Q: The target is the HTH-type transcriptional regulator CdhR from Alphaproteobacteria: MRKWTIQSDETAEYTFLLFDRFSNQVFANALEPLRAANTFLGASAYAWKIVTRDGAAVRSSAGMTVVPDGALDPTDRGSALILLPSYGYRALATDAFSRQLRASARRFDALIGLDGGAWLLATAGLLEGKRATIHHDEVQAFSETFPQVDVVRQRWVDDGDRLTASGAVTAFELMMHLIARRHGTALTLRISSLFSARDATSPGPLEPPGGDRRIRRALAEMEANVETPLMLSDIAKRSGCTQRDLERRFAKAFGAPPRKVYQRIRLNTARNLVEDTSLSFSEVATRSGYDNAAAFSRAFRDTFGKSPRAVRMR

The starting minibinder is: MDLSGLTKEEIERLFQEFLEQDKPLYFQAFDETRERNGITDPAQRQQLFFYYLDLITSPITKFRIALEKA

The two are predicted to dock like this:
Amino acid sequence: MRKWTIQSDETAEYTFLLFDRFSNQVFANALEPLRAANTFLGASAYAWKIVTRDGAAVRSSAGMTVVPDGALDPTDRGSALILLPSYGYRALATDAFSRQLRASARRFDALIGLDGGAWLLATAGLLEGKRATIHHDEVQAFSETFPQVDVVRQRWVDDGDRLTASGAVTAFELMMHLIARRHGTALTLRISSLFSARDATSPGPLEPPGGDRRIRRALAEMEANVETPLMLSDIAKRSGCTQRDLERRFAKAFGAPPRKVYQRIRLNTARNLVEDTSLSFSEVATRSGYDNAAAFSRAFRDTFGKSPRAVRMR
Amino acid sequence: MDLSGLTKEEIERLFQEFLEQDKPLYFQAFDETRERNGITDPAQRQQLFFYYLDLITSPITKFRIALEKA
Repeated sequence: MRKWTIQSDETAEYTFLLFDRFSNQVFANALEPLRAANTFLGASAYAWKIVTRDGAAVRSSAGMTVVPDGALDPTDRGSALILLPSYGYRALATDAFSRQLRASARRFDALIGLDGGAWLLATAGLLEGKRATIHHDEVQAFSETFPQVDVVRQRWVDDGDRLTASGAVTAFELMMHLIARRHGTALTLRISSLFSARDATSPGPLEPPGGDRRIRRALAEMEANVETPLMLSDIAKRSGCTQRDLERRFAKAFGAPPRKVYQRIRLNTARNLVEDTSLSFSEVATRSGYDNAAAFSRAFRDTFGKSPRAVRMR
Repeated sequence: MDLSGLTKEEIERLFQEFLEQDKPLYFQAFDETRERNGITDPAQRQQLFFYYLDLITSPITKFRIALEKA
């Protein structure tokens, strides 16, 4: 292994290839999650540049002019090349552009086709044998034109080194999927929260259910004591209140009593053990605080609609 | 989230970071969704809360499994 090959591998470098009449919405939905991820991580986990075929400025379908960082250069490299043509993309599917795209493609770990981008990738022969999607109005024509592409009717497709999304909302979903894959689901929830805070319908300062100190402590005690469950009176005592007080606070905050919340925590733990381990169901029951397997199996099925065995077989 | 190849100390640090920084955001998402959609019915509030509670429990379980293997 060459020593210096690992020093640059942690930053994902994205190249956005823009075209005349690109969608502002598609572009923003692809870019803004990356910017937000950097903000929450406090680091440059993502770097990007904006290019056009020839380095000339392009005008979006909404009439905004974007001056790129430069032209698409065949020596450019990175984690992904992202194409987001929109209106008039058929005029772009020329032999000359296909040659340019193929020359660039081998220097990127992945190619991402947003909006009309799947059509351009397929025209260049870059989706052969790959699962891919496109806008629903184009699916039949796409499938008929490119029989070597495994065309699917999905919002977005991750086929490893080839990724496609059908529109603006699905472009956002695909990018959030990529962020979650690299940095985990919790980061994507932080990013989603930021975008919700930007909406005019947000109610102002957030008051999370854990804002009540006694509720936060009670939930933490439940989470820490799954295998050997505490009595609710002990949970309340550790939370600095009576059990009656805890009952009232949980009903107000969550619409559920503490006993039901605690049972849910324990059964969710069980479900995750069933899905993520090979532990026997007797062992899962014990680790979830159940005295016997029959009681465990009934509670599990009542809660999730399936037996532990049925969940594991999925 | 991929915890394979990490030391026990690294997993413990990531777990503590999750509990302090990320878990509260799930409760913020619960409150935002409840307010935005005008959810006042206790049964609907419970259903929404359990959705977010389930999302919290999965990472906690993965951290604990990884700590046992480390």

A: Every structure and binding outcome here is a computed prediction, not a measurement.

Q: The first step is I65->S, in the binder's second helix, where isoleucine rests against target L273 and T277. Is the change neutral for binding?

A: No, it is predicted to be detrimental. Serine only grazes L273, and the binder shifts, bringing its A29 against target A186. A small polar side chain probably cannot cover this partly greasy patch. The starting design remains the parent.

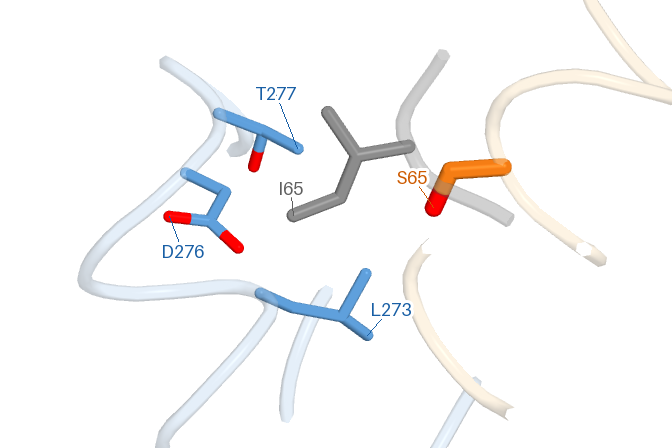
I65->S near target L273, D276 and T277, with the old side chain gray, the new one orange and target residues blue. These views use one predicted model apiece and draw its polar contacts as dashes; only those that persist from model to model count as bonds in the text.

Q: Next come F18->H and R64->A. Binder F18, in the first helix, has no lasting target contact, while R64 hydrogen-bonds to the backbone of target E223. Does the pair make the association less stable?

A: Yes, far less stable in the prediction, and no reliable bound arrangement emerges. Alanine cannot supply that side-chain hydrogen bond, and histidine might disturb the binder's own packing, but their effects cannot be separated.

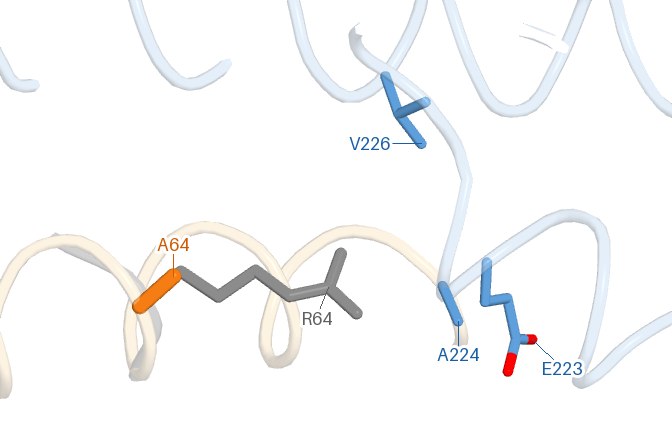
R64->A, overlaid on the parent's pose, near target E223, A224 and V226.

Q: Binder L53, midway along the second helix, lies against target R264 and I265. Is L53->W bad news for binding?

A: Yes, very bad news, according to the prediction. The binder can no longer be placed with confidence. Tryptophan's rigid double ring is probably too large for the space leucine fills.

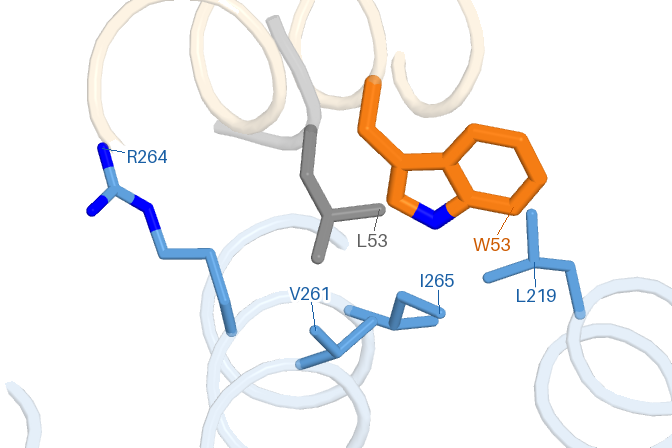
L53->W among target L219, V261, R264 and I265.

Q: Take Y26->F with Q46->S. Binder Y26 touches target A186 and L189. Binder Q46 meets target A256 and K260 and shares a backbone-to-backbone hydrogen bond with F254. Is binding tightened or loosened?

A: Loosened, by the look of the model. The binder moves, and its F26 keeps only L189. Its S46 retains the backbone bond but trades A256 and K260 for target G255. Lost reach at either position could be responsible.

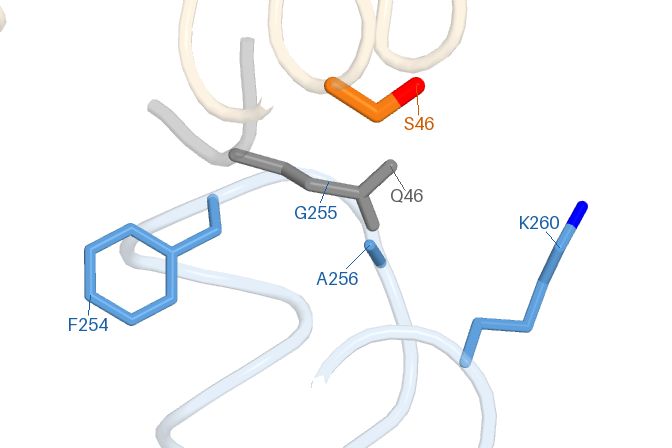
Q46->S beside target F254, G255, A256 and K260.

Q: In which direction do K62->E and R64->K push binding? Binder K62 forms a salt bridge with target D276, and R64 bonds to the target's E223 backbone.

A: Nowhere much; predicted binding stays put, and so does the parent. Lysine preserves the backbone bond, while glutamate puts a negative charge near D276. Binder Q28 gains contact with target P209, and binder T61 a hydrogen bond to target N272. These may offset the repulsion, or the bridge may contribute little.

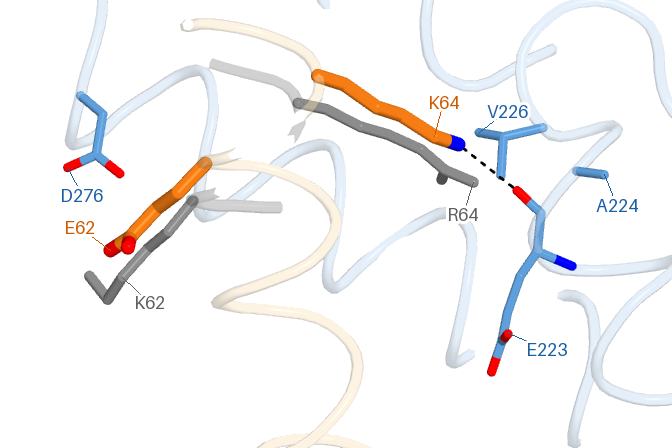
R64->K and K62->E with target E223, A224, V226 and D276.

Q: Now R45->I and Q46->E. Binder R45 leans on target F254 and hydrogen-bonds to the backbone of K252, while binder Q46 contacts target F254, A256 and K260. Is this step neutral?

A: No, it is predicted to be beneficial, and this design becomes the parent. Isoleucine gives up the hydrogen bond but stays against F254. Glutamate keeps glutamine's contacts and adds a salt bridge with K260, and binder F27 picks up target G210. Matching charges and a nonpolar neighbor for the aromatic ring could both help, though neither change is tested alone.

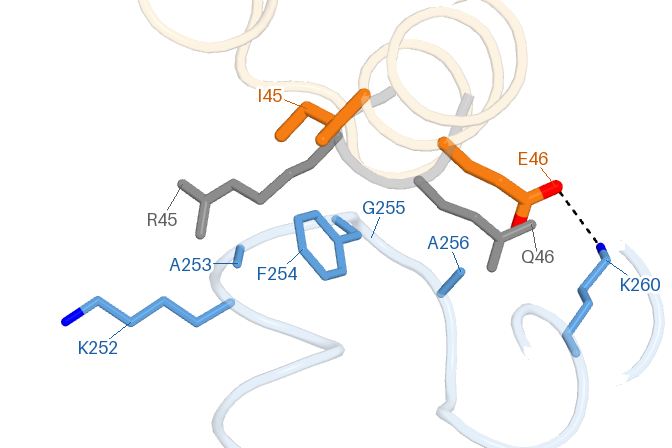
Q46->E and R45->I beside target K252 through A256 and K260.

Q: Binder E32, in the first helix, makes no persistent contact with the target. Does E32->N destabilize the association?

A: No, predicted stability is about the same. Asparagine also stays clear of the target, so this charge seems dispensable. The parent is kept.

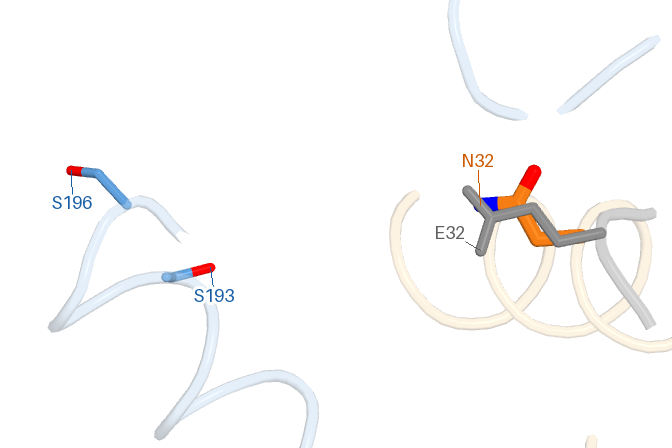
E32->N with target S193 and S196.

Q: Is L3->M bad news? That leucine sits in the binder's opening loop, without a regular partner on the target.

A: Neither good nor bad, as modelled. The binder's placement changes, but methionine finds no partner either, which may explain the indifference. The change is not carried forward.

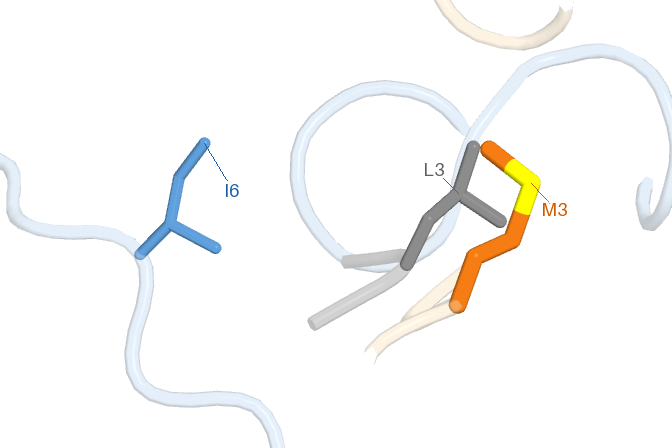
L3->M with target I6.

Q: Binder F49 nestles against target L219, F254 and V261, and binder E68 forms a salt bridge with target R287. With F49->T and E68->Y, does binding tighten or loosen?

A: It is expected to loosen. Threonine touches F254 and bonds to its backbone but loses L219 and V261, and tyrosine merely brushes R287. Binder F50 also loses V261. New contacts, including a hydrogen bond from binder R34 to the target's A253 backbone, apparently fail to compensate. The lost ring, the lost bridge or both could account for it.

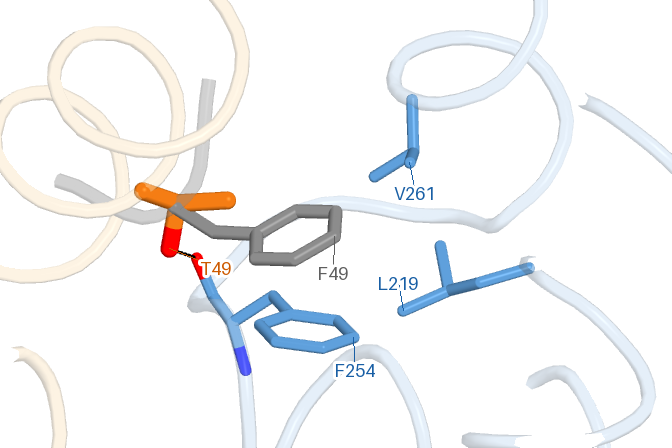
F49->T facing target L219, F254 and V261.

Q: Which way does P59->V push binding? This proline lies within the binder's second helix and has no settled target contact.

A: Upward, in the prediction, making this the new parent. Valine has no settled contact either, but binder F50 gains target A256, and binder T57 rests on target T269. Binder D54's hydrogen bond to target N268 gives way to one involving backbone. Proline lacks the amide hydrogen that helices rely on, so replacing it may let this helix seat better.

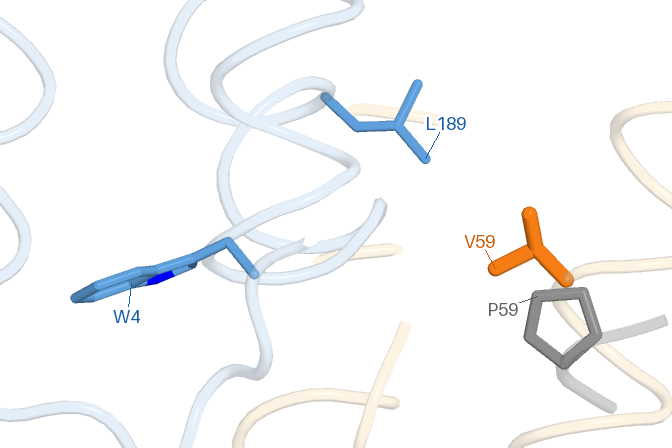
P59->V with target W4 and L189.

Q: Consider P24->S with F50->V. Binder P24 just skims target P209, while binder F50 spans target A256, K260, V261 and R264. Is the pair neutral?

A: No, it is predicted to be severely detrimental. The binder repositions, serine holds no contact, and valine reaches only R264. Losing the broad aromatic surface is the likelier cause, although P24->S may contribute.

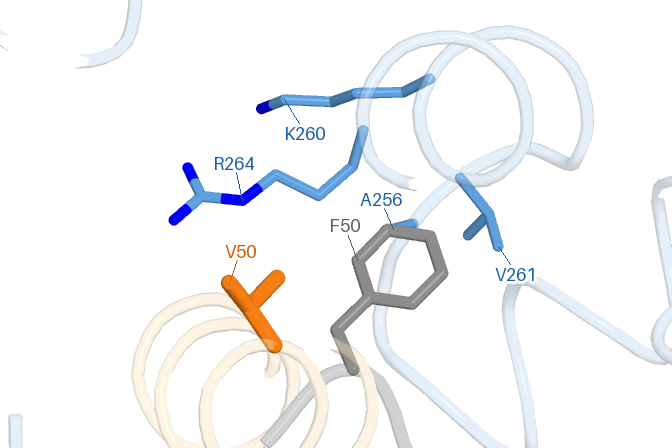
F50->V facing target A256, K260, V261 and R264.

Q: Binder L25 has no consistent target contact in the parent, and binder T61 sits against target N272 and L273. Do L25->V and T61->I make the complex less stable?

A: Yes, the modelled association weakens. Valine barely reaches target L189, and isoleucine meets target T269 and N272, leaving L273. As the binder shifts, its Q28, F50 and T57 lose target P209, A256 and T269, respectively. Extra bulk at position 61 may nudge the helix aside, but the two changes are confounded.

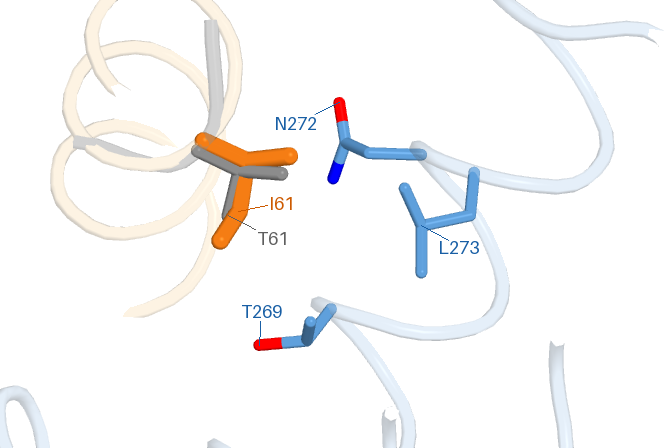
T61->I near target T269, N272 and L273, with the parent overlaid on the new pose.

Q: Binder E17, in the first helix, lacks a stable target contact. Is E17->V bad news for binding?

A: Neither good nor bad in the prediction, so the parent stands. Valine likewise stays off the target, and binder F50 loses target A256 at no evident cost.

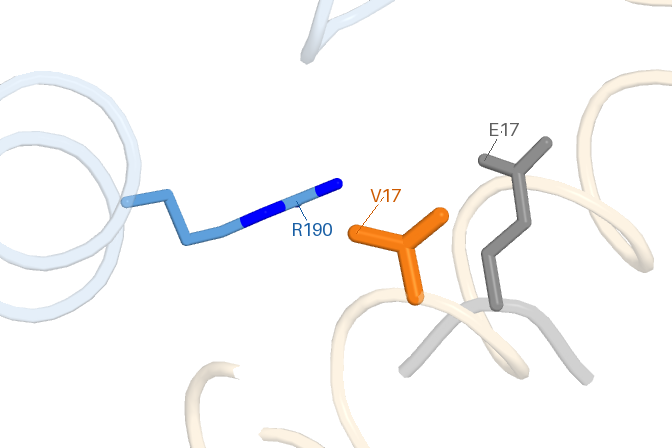
E17->V with target R190.

Q: Binder D22 forms a salt bridge with target R190 in the starting design but has no enduring contact in the parent. Does D22->L tighten or loosen binding?

A: It loosens predicted binding greatly. Leucine only grazes target E173, the binder shifts, and its R64 loses the bond to the target's E223 backbone. These contacts do not fully explain so large a drop.

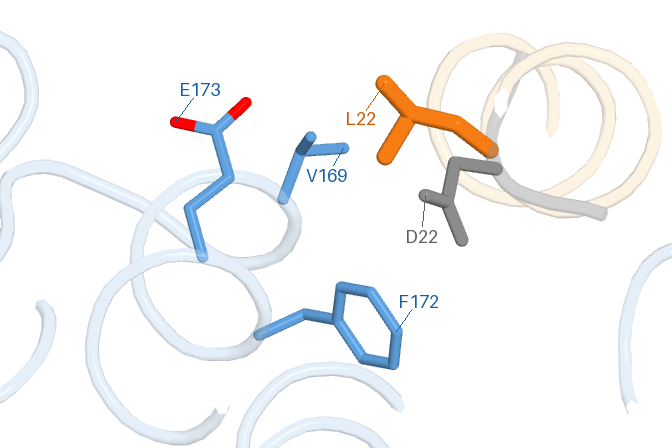
D22->L near target V169, F172 and E173, with the parent overlaid on the new pose.

Q: Which design comes out best?

A: The one carrying R45->I, Q46->E and P59->V. It has a confidently modelled interface and is predicted to bind far better than the start: MDLSGLTKEEIERLFQEFLEQDKPLYFQAFDETRERNGITDPAQIEQLFFYYLDLITSVITKFRIALEKA

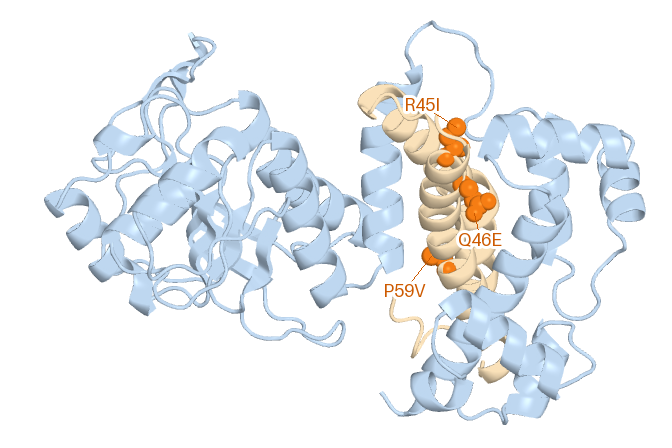
The final complex, with the target pale blue, the binder pale orange and side chains that differ from the start as orange spheres.

Q: What does this target want from a binder?

A: The predictions favor a nonpolar face along the second helix: aromatic F49 and F50 over the target surface around L219, F254 and V261, leucine at 53 against R264 and I265, and isoleucine at 65 against L273 and T277. They also favor valine over proline at binder position 59, and I45 together with an acidic E46 facing target K260.

Around that face, the best model pairs binder K23, D54 and E68 with target E223, R264 and R287, and holds the target's E223 backbone through binder position 64, where lysine also makes the bond. The bridge from binder K62 to target D276 looks more negotiable, and binder positions 3, 17 and 32 tolerate the changes tried.

The predictions argue against tryptophan at 53, serine at 65 and leucine at 22. Less certainly, since these changes come in pairs, they discourage shrinking 46, 49, 50 or 64, or enlarging 61.